Editing a minibinder against an MmcQ/YjbR family protein

The target is an MmcQ/YjbR family DNA-binding protein from Chromobacteriaceae.

Target sequence: MPLPAALFDEMLDHARALPGAEFDVKWGGTRVVSIGGKMFLVCGEAGISYKVADDDFLALSGLPGVRPAPYLARARWVQVVSLEALAPDDIRRGIERSRQLVLSKLPKAQRQAWS

Starting binder: SEEELEAAFVKLVRAVKAGDEAAIEARLEEFAEALIRYLGLDPKDKKTIKEVIRPQFKQMAKLENKKETRKLFKEIIELIKFIFFGGDYDEDDQ

In silico complex, binder last:
């Protein structure tokens, strides 16, 4: 069961409203949201991908409709491909957490700009 | 050098635009090898590197100028770095 097309727009709108969010389209069509030049949300044809905490990676990537993001398991990114286990609000909270994880690794000066 | 890498990318773009399948495969091989040298990647990852780049052929075919070509080149390097150096490691929520 593929993700509804409207869900991509909803999650992108949510992510873009977060402090310091930078929207771009990369690779000729993949919509991405970054903070401090580092991506925290990737919306492509295959699904919605974002970073998760080390401790959450196995549990989340094992849920129905969620998988390790292709090529990005080592970076602890997951990809949501259906709404079987995660509701839209779960994905919104995941996107917010992804932003915080990425933000925490930015240089201190940049982190303070978005505190 | 980035200059050598960009030259290999331009040759790949030319092959893609020409639709020459044999040239595309040869230039893709050369570009992947240049990426490995430039970024210090493991030669064992060459197949994965090529598979990451292959979806970009559609966009390469549409490039119309140097500015667009350089933008895609940098985006591909960023993607390869993201995949192989893992964006953010070892982060905890703080």
């Amino acid at each position: 069961m593929p993700l509804p097309a409207a869900l991509f727009d909803e999650m992108l709108d949510h992510a873009r409203a977060l402090p310091g969010a930078e929207f771009d389209v990369k690779w000729g069509g993949t919509r991405v949201v970054s903070i401090g030049g580092k991506m925290f949300l990737v919306c492509g044809e295959a699904g919605i991908s974002y970073k998760v905490a080390d401790d959450d990676f196995l549990a989340l990537s094992g849920l129905p409709g969620v998988r390790p993001a292709p090529y990005l398991a080592r970076a602890r990114w997951v990809q949501v491909v259906s709404l079987e286990a995660l509701a839209p609000d779960d994905i919104r909270r995941g996107i917010e957490r992804s932003r915080q994880l990425v933000l925490s690794k930015l240089p201190k000066a940049q982190r303070q700009a978005w505190s | 050098s980035e200059e050598e890498l960009e030259a290999a990318f331009v040759k790949l773009v030319r092959a893609v635009k020409a639709g020459d399948e044999a040239a595309i495969e040869a230039r893709l091989e050369e570009f992947a090898e240049a990426l490995i040298r430039y970024l210090g990647l493991d030669p064992k990852d060459k197949k994965t590197i090529k598979e990451v780049i292959r979806p970009q052929f559609k966009q390469m075919a549409k490039l119309e100028n140097k500015k667009e070509t350089r933008k895609l080149f940098k985006e591909i390097i960023e993607l390869i770095k993201f995949i192989f150096f893992g964006g953010d490691y070892d982060e905890d929520d703080q």

All structures and binding effects described here are model predictions, and experiments might show something different.

Trial 1 made two edits to the starting binder, E51->F and D90->G. E51, in helix 3, only grazed the target's Y71, and D90, in a loop, had no lasting contact. The variant was predicted to bind more weakly. It had no reliable pose, so the loss could not be traced to either edit.

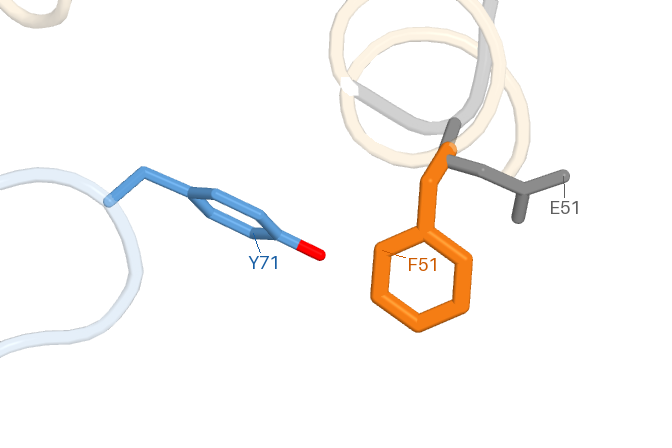
The binder's E51->F beside target Y71, with the old side chain gray, the new one orange and target residues blue. Only one of the repeated predictions is pictured each time, with dashes for its possible hydrogen bonds; only those that persist from model to model count as bonds in the text.

Trial 2 combined Q56->K in helix 3, where the glutamine lay against the target's W27, with E91->Q at a loop position with no steady contact. Predicted binding weakened, and the pose became uncertain. A charged lysine may suit that tryptophan face poorly, though neither edit was tested alone.

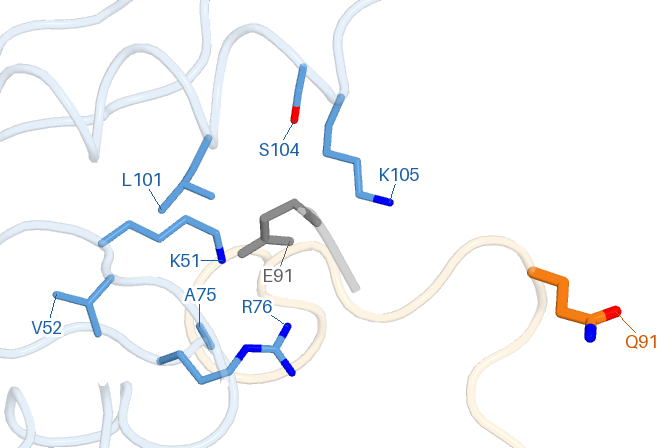
E91->Q with the variant laid onto the earlier pose, shown with target residues including K51, R76 and K105.

In trial 3, the edits were Q59->E and L79->K. Q59 rested on the target's G28, and L79, in helix 4, on its W27. This pair was expected to bind more weakly and could not be placed with confidence. Burying a lysine where leucine had covered an aromatic ring is a plausible cause.

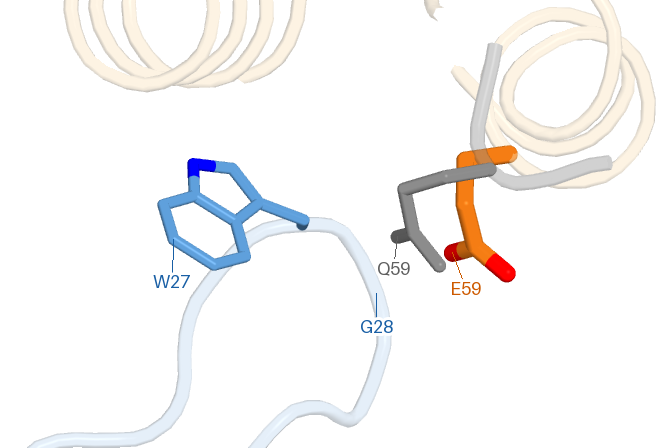
Q59->E with target W27 and G28.

Trial 4 tried D92->A and D93->R near the binder's C-terminus, where neither aspartate held on to the target. Predicted binding was about the same. The pose shifted, but the new residues found no steady partners either, which may be why so large a change in charge mattered so little.

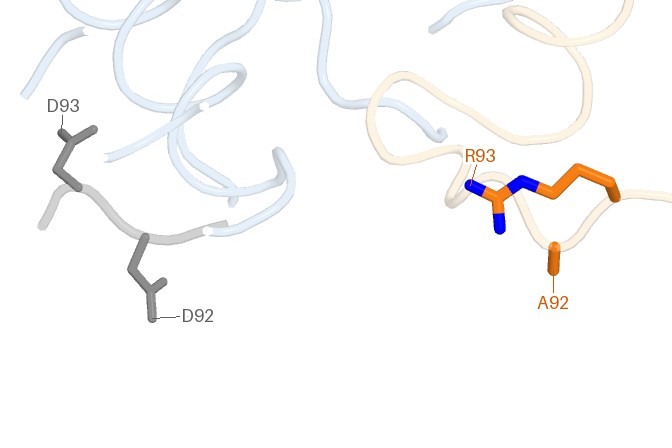
D92->A and D93->R, with the old binder laid onto the new pose and no target residue near enough to draw.

Trial 5 paired I83->W with D92->F. I83, in helix 4, packed against the target's Y71 and L72, while D92 had no stable contact. The model predicted much weaker binding and gave no dependable pose. Since position 92 had just tolerated alanine, the likelier problem was a tryptophan too bulky for the space isoleucine filled.

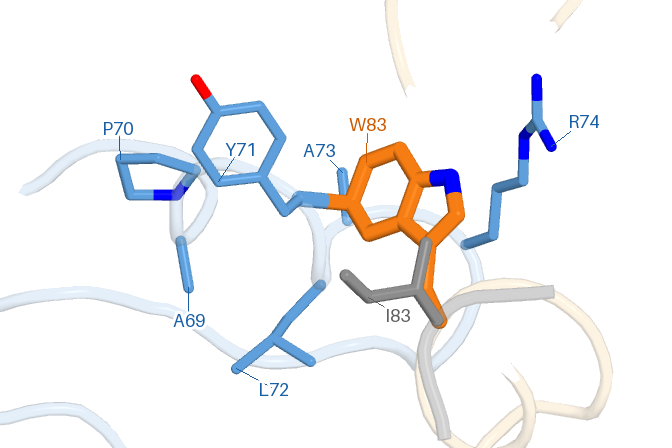
I83->W with the target stretch from A69 to R74, including Y71 and L72.

Trial 6 introduced E51->D, at the residue brushing the target's Y71, and E91->K, at one with no regular partner. There was little change in predicted binding, and the starting binder remained the working design. Although the pose moved, D51 still just brushed Y71 and K91 stayed free, so apparently little was gained or lost.

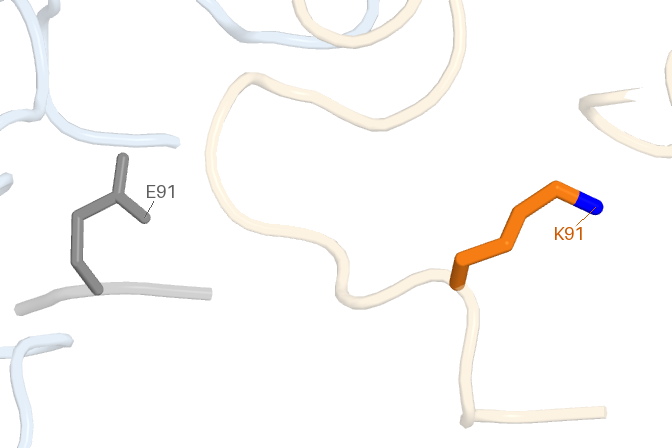
E91->K, with the old binder laid onto the new pose and no target residue within drawing range.

Trial 7 changed two helix 4 residues, L79->I and F84->Y. L79 sat against the target's W27, and F84 made glancing contact with its R74. These edits were predicted to bind far more weakly, with no trustworthy pose. Isoleucine branches closer to the backbone than leucine and might fit W27 badly, but the added tyrosine hydroxyl could also be responsible.

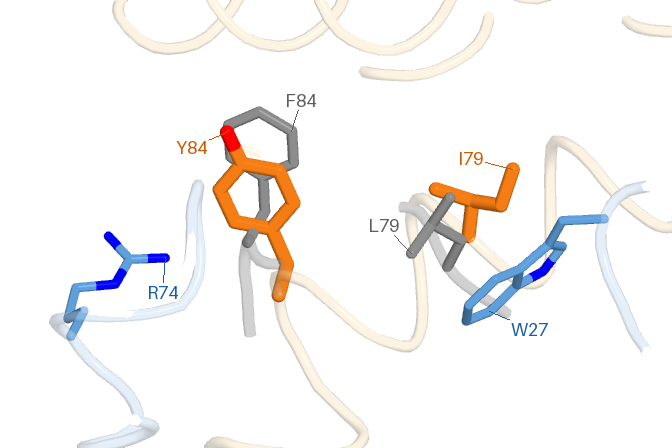
L79->I and F84->Y with target W27 and R74.

Trial 8 brought F57->L and E75->D. F57, in helix 3, had no steady target contact. E75, in helix 4, packed on the target's K26, hydrogen-bonded with W27 through both its backbone and its side chain, and sat near the like-charged D24. The variant was predicted to bind more tightly and became the working design. D75 gave up the side-chain hydrogen bond but kept the other contacts and formed a salt bridge with K26, while the binder's K71 gained one with D24. The shorter acid probably paired the charges better, although L57, still off the interface, may have contributed.

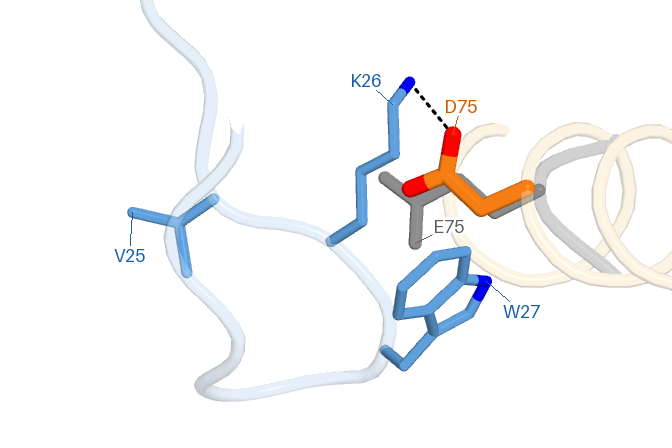
E75->D with target V25, K26 and W27.

Trial 9 applied D75->P and Y89->F to this new working design. D75 held the target's K26 and W27, and Y89, in a loop, leaned on its K38. Binding was predicted to be much weaker, and no clear pose emerged. Proline has neither a charge nor a backbone NH and tends to distort helices, so it could have undone much of what D75 provided.

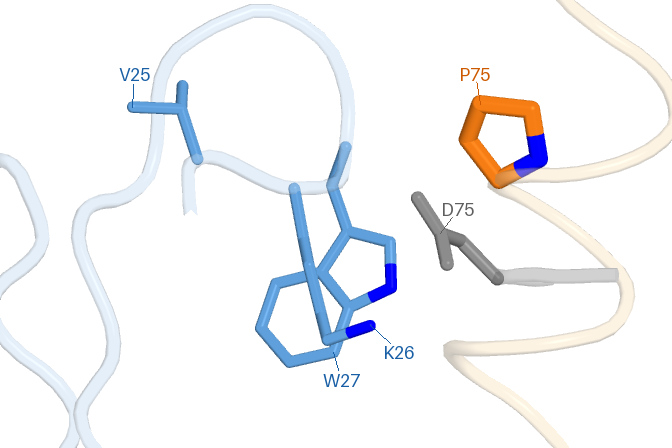
D75->P with target V25, K26 and W27.

In trial 10, D42->L altered a loop residue with no persistent contact, and Q56->I altered one lying on the target's W27. The prediction was for tighter binding, and both edits entered the working design. I56 still packed on W27, L42 made no steady contact, and the binder's E51 gained a hydrogen bond to the target's Y71. A nonpolar side chain likely suits the tryptophan ring better than an amide, though the two edits were not separated.

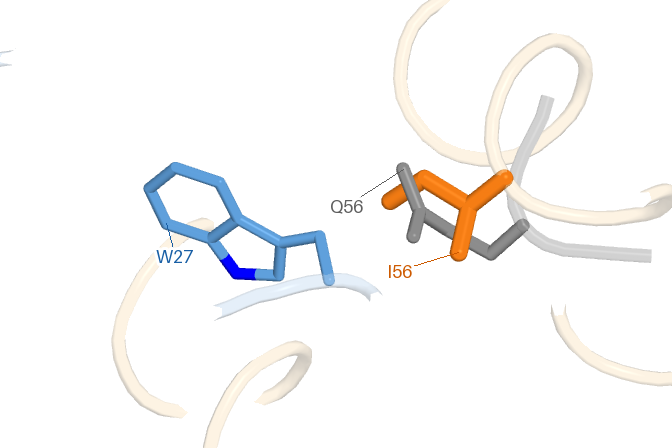
Q56->I with target W27.

Trial 11 tested E51->R and Q59->W. E51 now had its hydrogen bond to the target's Y71, and Q59 touched both W27 and G28. The result was predicted to bind more weakly. R51 packed on Y71 without the hydrogen bond, and W59 reached the same residues as the glutamine. A polar interaction was seemingly traded for bulk that found no new partner.

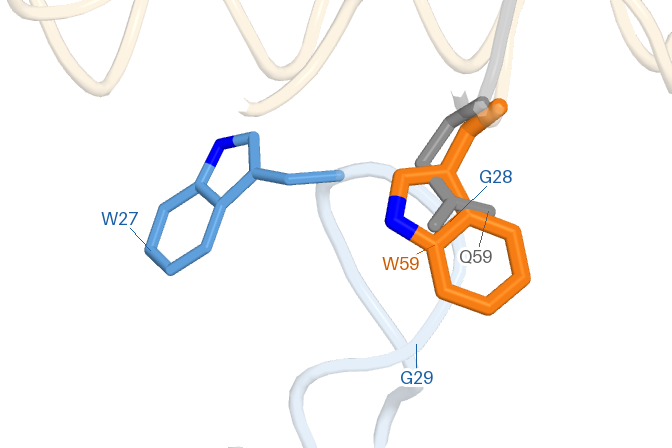
Q59->W with target W27, G28 and G29.

Trial 12 was a single edit, T48->Y, at a helix 3 residue packed against the target's Y71. Computed binding was weaker. Y48 also packed on Y71, but the hydrogen bond from the binder's E51 disappeared, suggesting that the larger ring disturbed the arrangement around the target tyrosine.

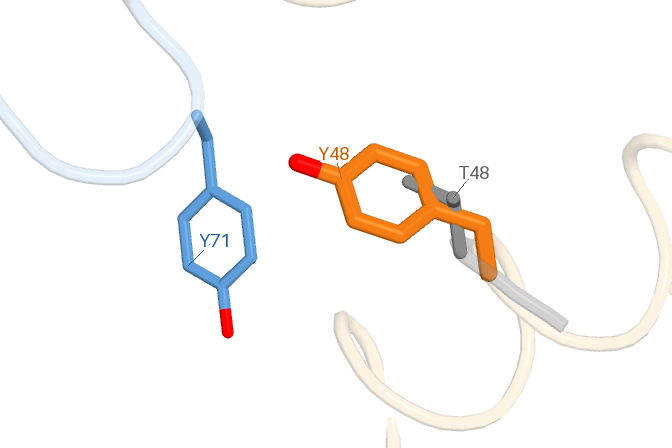
T48->Y with target Y71.

Trial 13 joined E51->G with L79->W, replacing the hydrogen-bond partner of the target's Y71 and a leucine on its W27. The variant was expected to bind much more weakly. G51 hydrogen-bonded to Y71 through its backbone, and W79 spread across W27, M39 and L72. Touching more of the target was not enough: tryptophan may have crowded the interface, and glycine may have loosened helix 3.

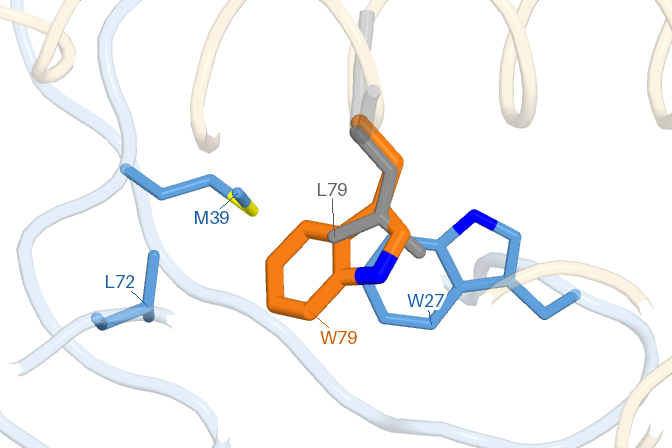
L79->W with target W27, M39 and L72.

Trial 14 made only K71->F in the binder's helix 4. The lysine formed a salt bridge with the target's D24 and a hydrogen bond to the V25 backbone, while lying near the like-charged K26. Predicted binding fell sharply, and the pose was no longer well defined. Phenylalanine can make neither bond, so those interactions appear to outweigh any repulsion from K26.

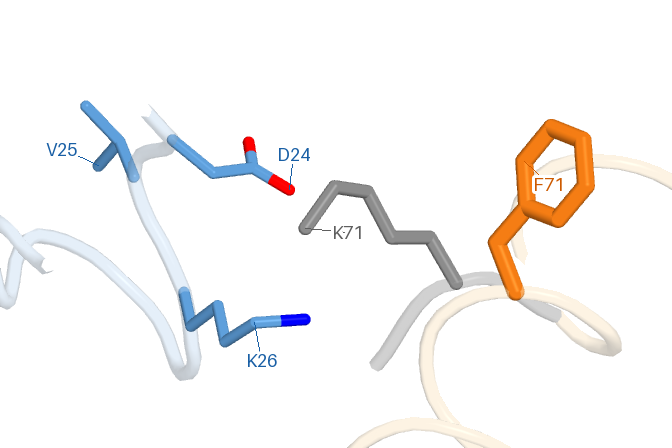
K71->F with target D24, V25 and K26.

Trial 15 combined F82->V and G87->I. F82, in helix 4, packed against the target's M39, L72, A75 and W77, whereas G87, in a loop, had no consistent contact. Predicted binding hardly moved, and the edits were not kept. V82 reached only L72, but I87 picked up the target's K51 and V102, so a loss at one site may have offset a gain at the other.

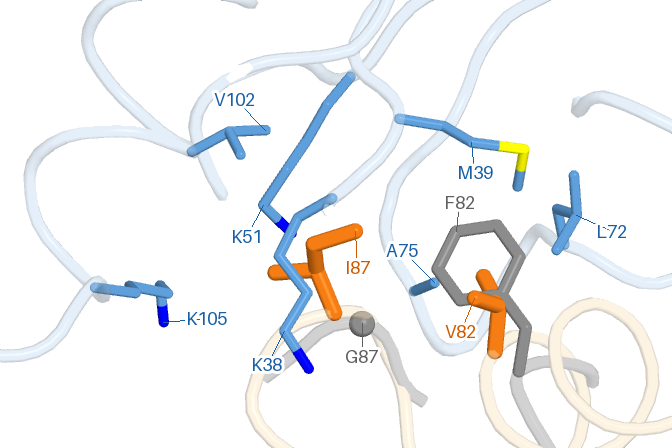
F82->V and G87->I with target residues including M39, K51, L72 and V102.

Trial 16 tried F84->I and E91->L. F84 hydrogen-bonded to the target's R74 through its backbone, and E91 skimmed K38. The variant was predicted to bind about as tightly as the working design, which stayed in place. L91 lost the faint contact, while I84 preserved the hydrogen bond, as might be expected of a bond that does not use the side chain.

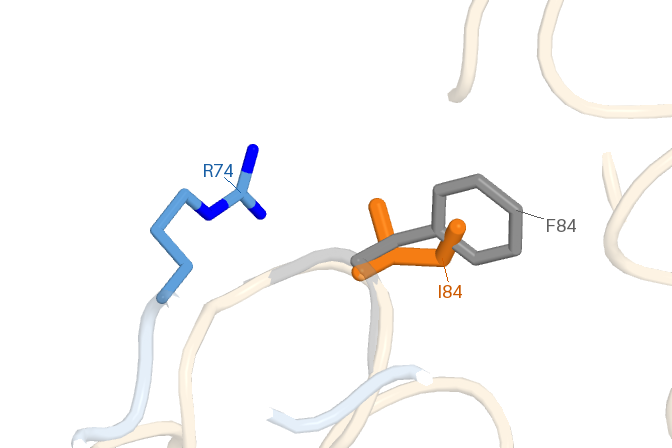
F84->I with target R74.

In trial 17, the edits were V52->F and D88->S. The binder's V52, in helix 3, sat on the target's Y71, and D88, in a loop, lightly touched K105. Far weaker binding was predicted, with no convincing pose. Phenylalanine may have been too large beside Y71, though removing an acid near K105 could also have cost something.

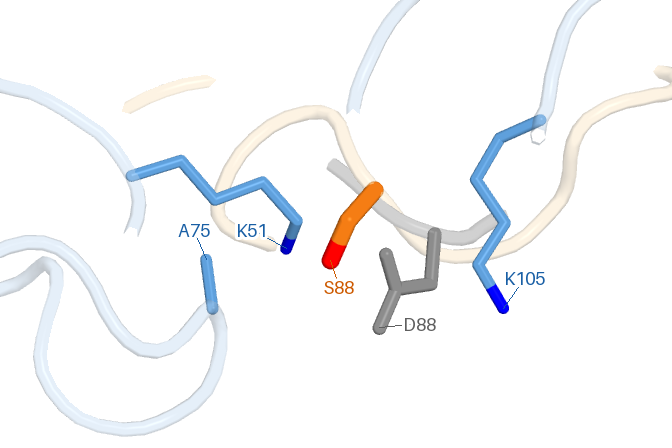
D88->S with target K51, A75 and K105.

Trial 18 made F82->L alone, at the residue covering the target's M39, L72, A75 and W77. It was predicted to bind more tightly and was carried forward. L82 kept L72, A75 and W77, the binder's E78 took over the packing on M39, and I83 gained contact with the target's L72, although Q59 lost touch with W27. Leucine seems small enough to let its neighbors settle in, yet long enough to cover surface that valine missed.

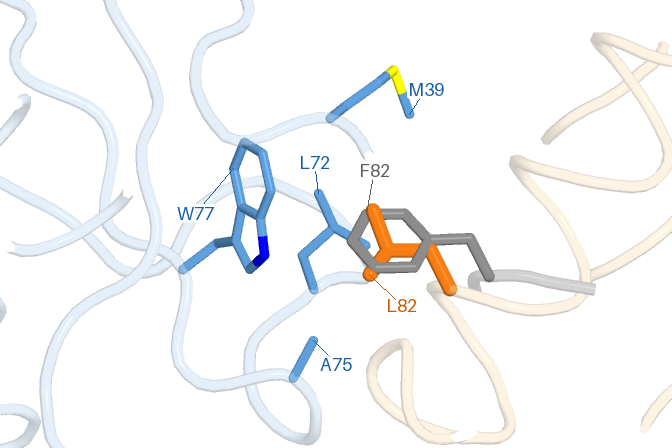
F82->L with target M39, L72, A75 and W77.

Trial 19 paired I56->L with D75->G. I56 lay on the target's W27, and D75 was salt-bridged to K26 and backbone-bonded to W27. The pair was predicted to bind much more weakly. L56 still packed on W27 and G75 retained the backbone bond, but the contacts with K26 were gone, and L82 no longer reached the target's A75. Losing the aspartate, and putting a flexible glycine in the helix, is the likelier explanation.

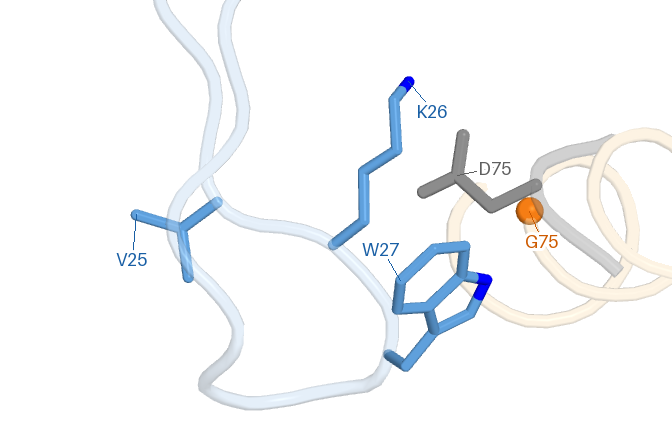
D75->G with target V25, K26 and W27.

The best design overall came from trial 18 and carried D42->L, Q56->I, F57->L, E75->D and F82->L. It was predicted to bind far more tightly than the starting binder, with a confidently modelled interface.

Final binder: SEEELEAAFVKLVRAVKAGDEAAIEARLEEFAEALIRYLGLLPKDKKTIKEVIRPILKQMAKLENKKETRKLFKDIIELIKLIFFGGDYDEDDQ

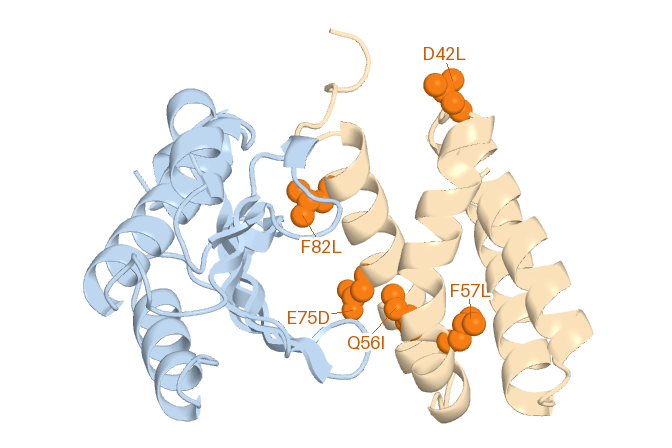
The final complex, with the target pale blue, the binder pale orange and side chains that differ from the start as orange spheres.

For this target, the predictions favor a binder whose helices 3 and 4 fit medium-sized nonpolar side chains around W27 and Y71. The binder's I56, L72 and L79 cover W27, with Q59 alongside on G28, while its T48, V52 and I83 surround Y71. At binder position 82, leucine is favored over phenylalanine for the patch formed by the target's L72, A75 and W77.

The predictions also favor matched polar groups. The target's strand from D24 to K26 calls for lysine at binder position 71 and acids at 75 and 78, with aspartate apparently the better length at 75. The binder's E51 supplies a hydrogen bond to Y71, and its D88 forms a salt bridge with K105. Binder positions 91 to 93 appear to contribute little.

The predictions argue against large aromatics at binder positions 48, 52, 59, 79 and 83, lysine against W27, any replacement tried for L79, and the loss of the charged side chain at 71 or 75. Only the warnings at 48 and 71 rest on single edits, so the others are less certain.